# Side-chain substitutions in an antibody Fv modelled against the CS1 fimbrial major subunit

The target is the CS1 type fimbrial major subunit of Gammaproteobacteria, or possibly one domain of it: MPTEAFYVQPIGGDNWISTPQKLAYNPYTKKLDKLSKQMEAKSTIGSITGYLTNPAVMASGSDNIALSVKLGGVALSTTSTEVIKADDAKTGKLLELEVIPADAPVNGYAPGSYQGVVSMIFESEAP

The starting binder is an antibody Fv: VH: EVKLEESGGGLVQPGGSMKLSCAASGFNFSRRQMDWVRQSPEKGLEWVAEIETKMEKGAIHYAESVKGRFTVSRDDSKSSVYLQMNSLRAEDTGIYYCSGVLFYYWGQGTLVTVSA VL: QVVLTQSPGIMSASPGEKVTITCSASSSSSDLYWFQQKPGTSPKLWIYSTSTRASGVPARFRGSGSGTSYSLTISRMEAEDAATYYCQQSKSGLRTFGGGTKLEIK

Backbone model:
Amino acid sequence: MPTEAFYVQPIGGDNWISTPQKLAYNPYTKKLDKLSKQMEAKSTIGSITGYLTNPAVMASGSDNIALSVKLGGVALSTTSTEVIKADDAKTGKLLELEVIPADAPVNGYAPGSYQGVVSMIFESEAP
Amino acid sequence: EVKLEESGGGLVQPGGSMKLSCAASGFNFSRRQMDWVRQSPEKGLEWVAEIETKMEKGAIHYAESVKGRFTVSRDDSKSSVYLQMNSLRAEDTGIYYCSGVLFYYWGQGTLVTVSA
Amino acid sequence: QVVLTQSPGIMSASPGEKVTITCSASSSSSDLYWFQQKPGTSPKLWIYSTSTRASGVPARFRGSGSGTSYSLTISRMEAEDAATYYCQQSKSGLRTFGGGTKLEIK
Repeated sequence: MPTEAFYVQPIGGDNWISTPQKLAYNPYTKKLDKLSKQMEAKSTIGSITGYLTNPAVMASGSDNIALSVKLGGVALSTTSTEVIKADDAKTGKLLELEVIPADAPVNGYAPGSYQGVVSMIFESEAP
Repeated sequence: EVKLEESGGGLVQPGGSMKLSCAASGFNFSRRQMDWVRQSPEKGLEWVAEIETKMEKGAIHYAESVKGRFTVSRDDSKSSVYLQMNSLRAEDTGIYYCSGVLFYYWGQGTLVTVSA
Repeated sequence: QVVLTQSPGIMSASPGEKVTITCSASSSSSDLYWFQQKPGTSPKLWIYSTSTRASGVPARFRGSGSGTSYSLTISRMEAEDAATYYCQQSKSGLRTFGGGTKLEIK
């Protein structure tokens, strides 16, 4: 019986995925840095699709900073989107995970301690 | 910290055999495909073989130049991958690297010299 | 099998100069890797997925291309960039490397 393989995972150990990540503030550019992590994905089943379980945001009270989430350059949303075509998924692929904070509004970011969770689901199905 | 260490290289006569080992640490070895790549001054980098995980039934692919002569294997309990090389030819001379996680990590290499 | 042809085979560049190295594929590819190698060391993954820099790779390096034509560009050459660069692709579980481009500092 052929064995199916399907995974989306960090390239090394997986310690960072279970720990809080900080997006550093650069006072010279007045911007938050993005999070950039290296991922490995493979599927012998079919293409790989992904979606967010909730819109990605960081919040401090009523103040929000929207987060754009991309995997391999593909923007993820609450709607399922193809990230890797079946032919590429079959051989495996390295991908960059990016979590990109929205730019500050005209008056800058409101002061505060911003926190949020990015929850992603990945699926693979035969065509 | 990820480490890959090759061993087992040396001098061998044409027609001879040699077995290379690669010991891995710092990542979940059993969930990762491993590859062998060799390098010579004349041909540069040349992919040799891959061995997939047990989840993928340990599927194995070889470069055409080594098919039938080389055999790759893995021992997940020792976090090790091996390359058995038989019927060696002068053109098999080179530095042999093991590589993991789709070529993200490389060992330091082990030299194989096939010379009469 | 896919043949990757790199050009030039050898080149020199002065500090600050823009450098472009090309890799032509004999058939279409969608996922090209670049490796940097300095003498006496192992290759290092430099660019993957055609344009994504591996961890620690300076922003002056840019990968681009599609189909059968790919390039690696250094916006401003630095002495530490002198190395040999290899492209690689995968098709049907078989991988091939280009012949390499040796980049020297003037």

Binder residues carry the prefix H: (heavy chain) or L: (light chain), and target residues carry none. Numbering is sequential along each chain and follows no antibody scheme.

The site centres on the strand residues Gln9, Gln38, Glu40, Lys42 and Lys93 to Glu96, with the loop residue Ile11 alongside. Initially, CDR-H1 and CDR-H2 form salt bridges to Glu40 and Lys42, while CDR-H3 and the light chain surround Leu94. All structures and outcomes come from a prediction model and its scoring of the interface, not from experiment. Each mutant is built on, and compared with, the best sequence so far, termed the working design.

## 1. Mutant H:R31L, H:T53D, H:M55A

In CDR-H1, H:Arg31 only grazes Tyr7 and Gln9. In CDR-H2, H:Thr53 has no stable contact and H:Met55 brushes Thr3 and Glu4. The three substitutions together are predicted to improve binding and enter the working design.

H:Asp53 forms a salt bridge with Lys42, H:Ala55 packs against Thr3, and the H:Leu31 backbone hydrogen-bonds to Tyr7. Nearby, H:Arg32 exchanges its contacts with Gln9 and Pro10 for packing on Tyr7. The new charge pair is a plausible source of the gain, although this mutant cannot separate the three changes.

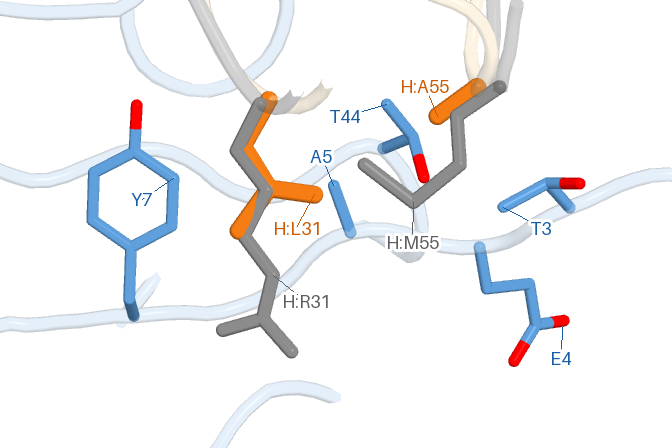
H:M55A and H:R31L near Thr3, Glu4 and Tyr7, with the earlier binder overlaid on the new pose (old side chains gray, new ones orange, target residues blue). Each close-up shows one of several predicted models, with close polar atoms joined by dashes; some don't hold up in repeat predictions, and the text doesn't count them.

## 2. Mutant H:R32F, L:Y33I

H:Arg32 lies against Tyr7 and pairs with Glu40, while L:Tyr33 of CDR-L1 packs on Leu94. The mutant is far inferior by the score and is discarded.

The model cannot place this binder reliably, so no new contacts can be assigned. Phenylalanine cannot form the salt bridge, and isoleucine lacks the reach of tyrosine; either loss may be responsible.

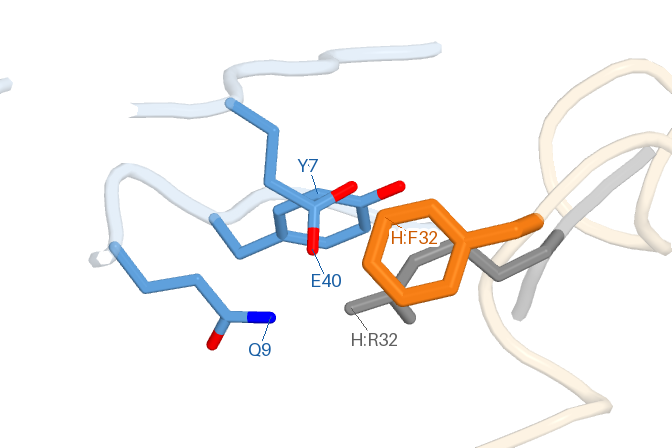
H:R32F beside Tyr7, Gln9 and Glu40, with the mutant superimposed on the earlier pose.

## 3. Mutant H:V101I

H:Val101, in CDR-H3, makes marginal contact with Ile11, Glu40 and Leu94. Lengthening it by one carbon is predicted to improve binding, and the substitution is retained.

H:Ile101 touches the same residues just as lightly. It may fill the space a little better, but the contacts do not explain the gain.

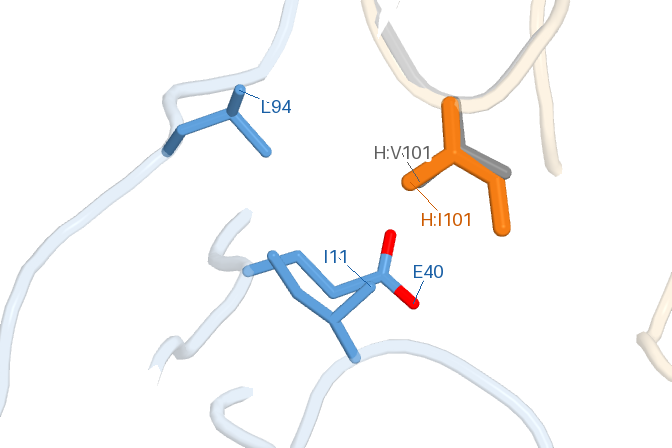
H:V101I among Ile11, Glu40 and Leu94.

## 4. Mutant H:E52Y

H:Glu52 of CDR-H2, originally paired with Lys42, now merely skims Thr91. Tyrosine leaves predicted binding essentially unchanged and is not adopted.

The ring packs on Thr91, while L:Tyr48 loses a hydrogen bond to the Glu96 backbone. The glutamate appears dispensable, perhaps because H:Asp53 now neutralises Lys42.

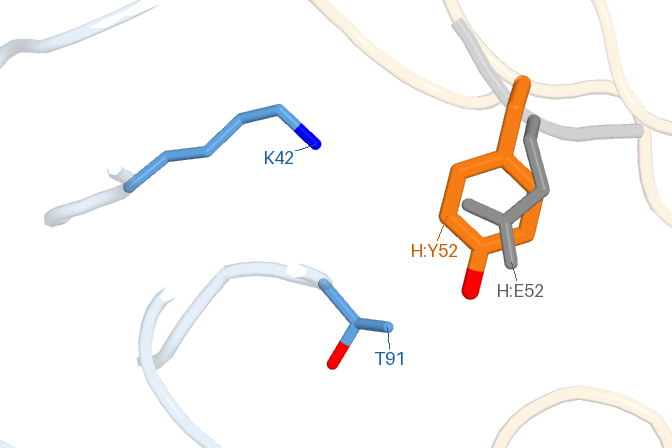
H:E52Y near Lys42 and Thr91.

## 5. Mutant H:A55H, H:L102E, H:Y104V

H:Ala55 rests on Thr3. In CDR-H3, H:Leu102 lies along Gly92, Lys93 and Leu94, and H:Tyr104 contacts Ile11, Gln38 and Leu94. The combination is predicted to impair binding severely and is rejected.

No dependable pose emerges. Introducing a charge and removing a ring probably disrupts the nonpolar packing around Leu94, though the bulkier histidine could also contribute.

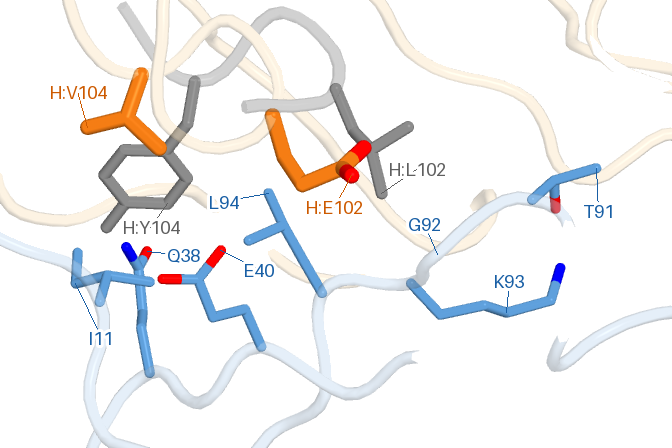
H:L102E and H:Y104V beside Ile11, Gln38 and the Gly92 to Leu94 segment.

## 6. Mutant H:D53Q

H:Asp53 holds the salt bridge to Lys42. Its replacement gives a mutant that is greatly inferior by the score, so aspartate stays.

H:Gln53 only brushes Ala5 and Tyr7. H:Leu31 and H:Arg32 stop packing on Tyr7, H:Ala55 leaves Thr3, and CDR-H1 gains contacts with Gln9, Gly12 and Gly13. This single substitution suggests that the charge pair holds both loops in register, a role that neutral glutamine cannot fill.

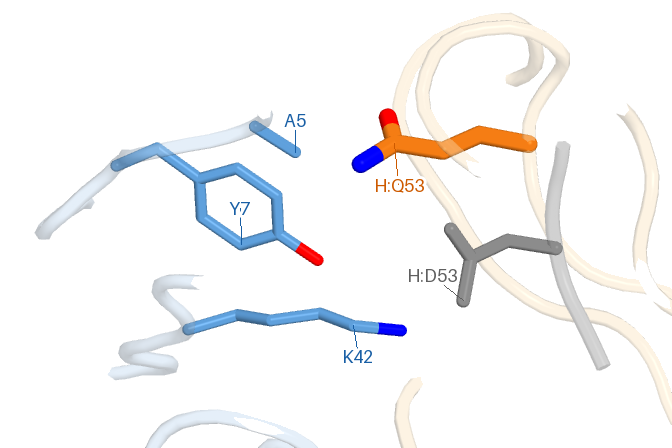
H:D53Q with Ala5, Tyr7 and Lys42.

## 7. Mutant H:E56D, H:Y105E, L:Y33N, L:Y48V

H:Glu56 packs on Lys90, H:Tyr105 on Ile11 and L:Tyr33 on Leu94. The framework residue L:Tyr48 covers Gln38, Leu94 and Leu95, and hydrogen-bonds to Gln38 and the backbone of Leu95 and Glu96. These substitutions are predicted to impair binding sharply, and none is kept.

H:Asp56 still reaches Lys90, but H:Glu105 and L:Asn33 make no lasting contact, and L:Val48 retains only Leu94. The loss of three tyrosines from a largely nonpolar surface is the likely cause, with their individual shares unresolved.

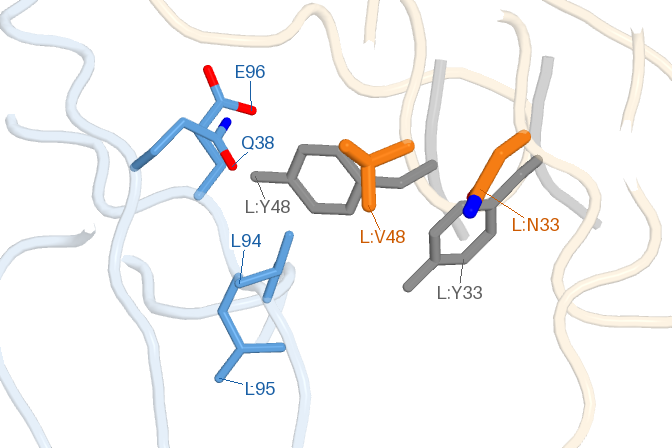
L:Y48V and L:Y33N facing Gln38, Leu94, Leu95 and Glu96.

## 8. Mutant H:E52Y, H:K54R, H:E56N, L:L32V

In CDR-H2, H:Glu52 grazes Thr91, H:Lys54 grazes Thr3 and H:Glu56 packs on Lys90. L:Leu32 has no persistent target contact. The mutant is superior by the score and becomes the working design.

H:Tyr52 packs on Thr91 and H:Asn56 hydrogen-bonds to the Lys90 backbone, whereas H:Arg54 only skims Met1 and L:Val32 stays clear of the target. H:Ala55 moves onto Glu4 and Thr44, and the backbone hydrogen bond of H:Leu31 switches from Tyr7 to Lys42. Since H:E52Y alone is neutral, the gain presumably requires another of the substitutions. H:Asn56 is a candidate, because its amide can donate a hydrogen bond where glutamate cannot.

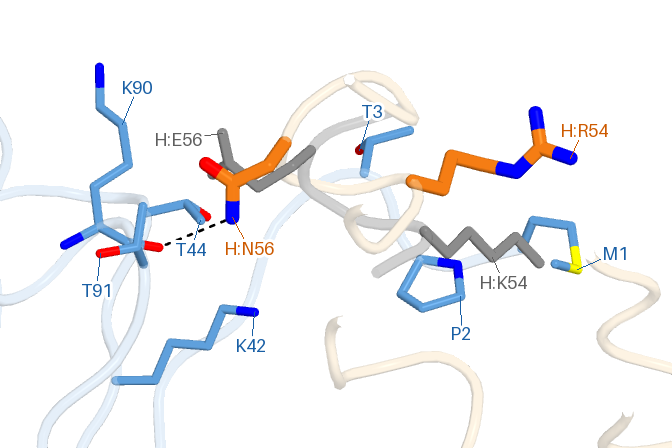
H:E56N and H:K54R near Met1, Thr3, Lys90 and Thr91.

## 9. Mutant H:A55E, L:Y48F

H:Ala55 sits against Glu4 and Thr44. L:Tyr48 packs on Gln38, Leu94 and Leu95, with hydrogen bonds to Gln38 and the Leu95 backbone. By the score the mutant is far inferior, and it is set aside.

L:Phe48 preserves the packing but, lacking a hydroxyl, loses both hydrogen bonds. H:Glu55 packs on Thr3 and Thr44 and bonds to the backbone of Thr3 and Glu4. The missing hydroxyl is a likely cost, but so is an acid placed beside Glu4.

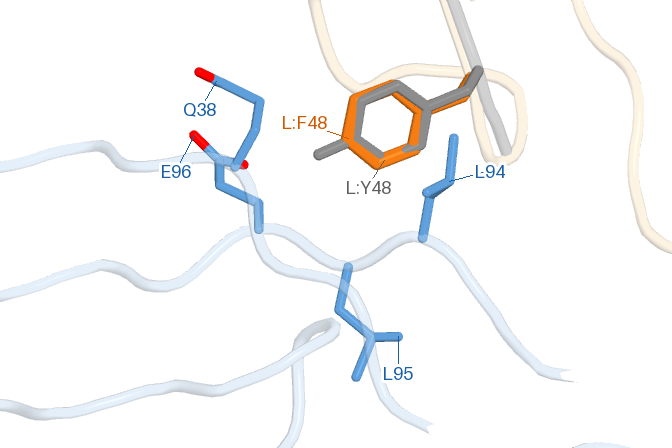
L:Y48F against Gln38, Leu94, Leu95 and Glu96.

## 10. Mutant H:L31F, H:R32Y, L:R53K

H:Leu31 packs on Tyr7 and bonds to Lys42 through its backbone. H:Arg32 packs on and hydrogen-bonds to Tyr7 while pairing with Glu40, and L:Arg53 of CDR-L2 lightly touches Gln38. The substitutions are predicted to impair binding and are dropped.

H:Phe31 and L:Lys53 reproduce their predecessors' contacts. H:Tyr32 hydrogen-bonds to Gln9 and Glu40 and packs on the latter, but gives up Tyr7 and the salt bridge. H:Ala55 also loses Glu4 and Thr44. Neutral hydrogen bonds may be an incomplete replacement for the charge pair.

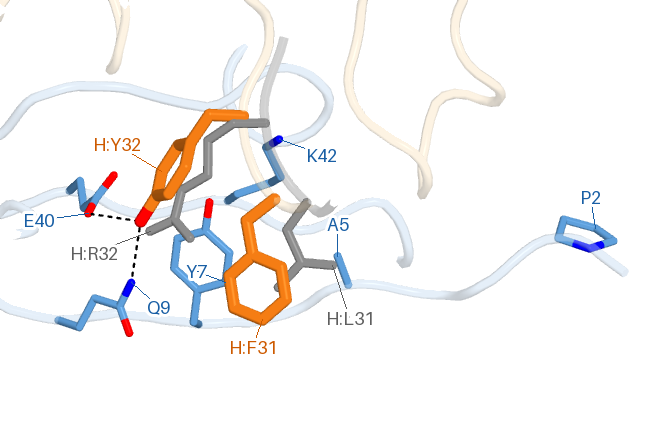
H:R32Y and H:L31F near Tyr7, Gln9, Glu40 and Lys42.

## 11. Mutant H:S30N, H:L31I, L:Y48H, L:R53D

H:Ser30 has no stable contact, H:Leu31 engages Tyr7 and Lys42, L:Tyr48 spans Gln38, Leu94 and Leu95, and L:Arg53 grazes Gln38. This mutant is inferior by the score, leaving the working design as it is.

H:Asn30 remains unengaged, H:Ile31 adds packing on Ala5, and the L:Asp53 backbone bonds to Gln38. L:His48 keeps the Gln38 hydrogen bond and both leucine contacts, but loses the packing on Gln38 and the bond to the Leu95 backbone. Its shorter reach may account for the decline.

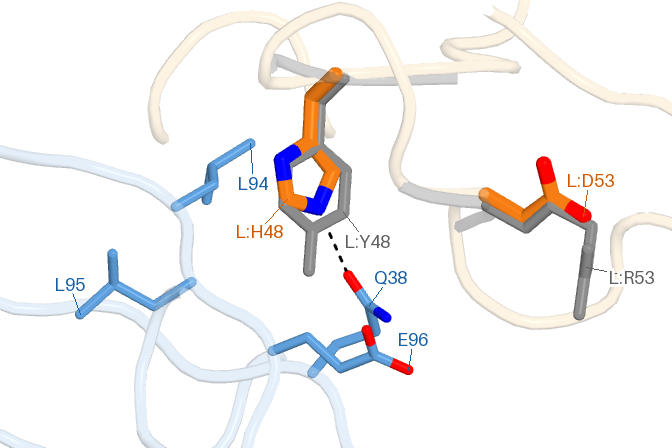
L:Y48H and L:R53D beside Gln38, Leu94, Leu95 and Glu96.

## 12. Mutant L:R53L, L:S92D

L:Arg53 has only its slight contact with Gln38, and L:Ser92 of CDR-L3 has none that persists. Predicted binding is about the same, and the substitutions are not carried forward.

Both new residues are as peripheral as the old ones, which probably explains why the changes of charge are tolerated.

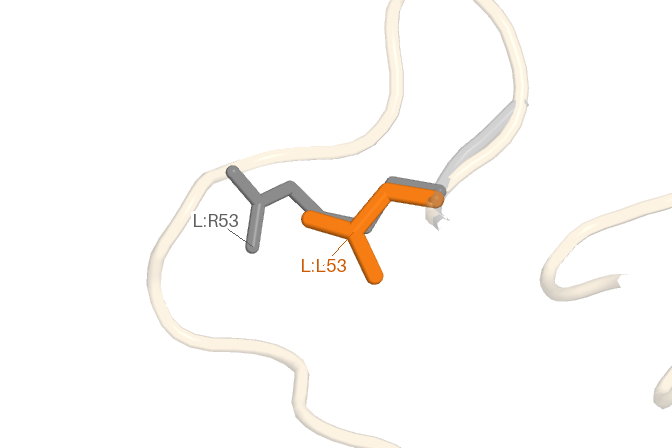
L:R53L, with no target residue near enough to be drawn.

## 13. Mutant H:Y104D

H:Tyr104 packs between Ile11 and Leu94. Aspartate here is predicted to impair binding greatly, and the tyrosine is retained.

H:Asp104 lies close to the like-charged Glu40, and the binder shifts. H:Leu31 loses Tyr7 and Lys42, while H:Arg32 moves to Gln9 and Pro10. Lost aromatic packing and charge repulsion probably act together.

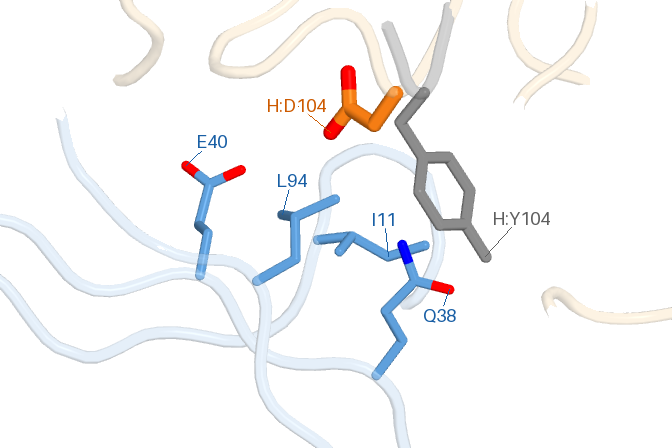
H:Y104D among Ile11, Gln38, Glu40 and Leu94.

## 14. Mutant H:Q33N, H:G58Y

H:Gln33 of CDR-H1 brushes Thr91, and H:Gly58 of CDR-H2 makes no steady contact. The pair is predicted to improve binding and joins the working design.

H:Asn33 hydrogen-bonds to Lys42 and the Thr91 backbone. H:Asp53 adds packing on Lys42, H:Leu31 regains its backbone bond to Tyr7, and H:Ala55 recovers Thr3. The shorter amide seems well placed to bridge two parts of the site. H:Tyr58 does not engage the target, but an indirect effect on its loop cannot be excluded.

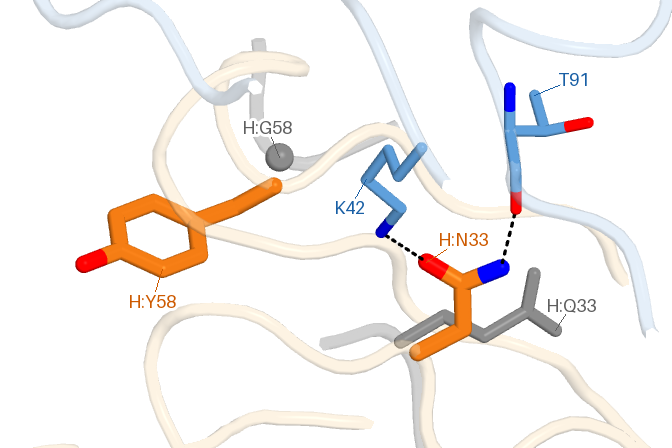
H:Q33N and H:G58Y, shown with Lys42 and Thr91.

## The resulting design and the requirements of the site

The best design overall accumulates the substitutions of mutants 1, 3, 8 and 14: VH: EVKLEESGGGLVQPGGSMKLSCAASGFNFSLRNMDWVRQSPEKGLEWVAEIYDRANKYAIHYAESVKGRFTVSRDDSKSSVYLQMNSLRAEDTGIYYCSGILFYYWGQGTLVTVSA VL: QVVLTQSPGIMSASPGEKVTITCSASSSSSDVYWFQQKPGTSPKLWIYSTSTRASGVPARFRGSGSGTSYSLTISRMEAEDAATYYCQQSKSGLRTFGGGTKLEIK

It is far superior to the starting Fv by the score, and its interface is predicted with confidence.

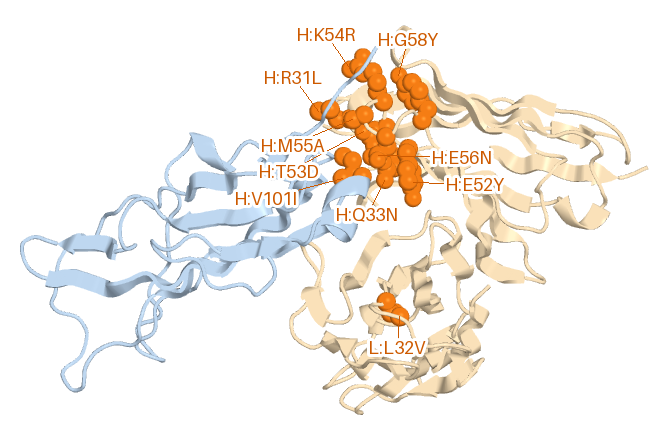
The whole complex, with the target pale blue, the binder pale orange and side chains that differ from the start as orange spheres.

On the polar side of the site, the predictions favor complementary charges: H:Asp53 for Lys42 and, on less direct evidence, H:Arg32 for Glu40. Short amides at H:33 and H:56 reach the backbone of Thr91 and Lys90, with H:Asn33 also bonding to Lys42. H:Leu31 packs on Tyr7, and the small H:Ala55 fits against Thr3 to Ala5 and Thr44.

Around Ile11 and Leu94, the predictions favor nonpolar and aromatic side chains: H:Ile101, H:Leu102, H:Tyr104, H:Tyr105 and L:Tyr33. L:Tyr48 supplies both a ring for packing and a hydroxyl for hydrogen bonding, and every mutant that replaces it scores lower, although each carries other changes. L:53 and L:92 appear permissive.

The clearest changes to avoid, each tested alone, are glutamine in place of H:Asp53 and aspartate in place of H:Tyr104. The combined mutants also argue against removing the charge at H:32, enlarging H:55, or placing acids and smaller side chains on the nonpolar patch.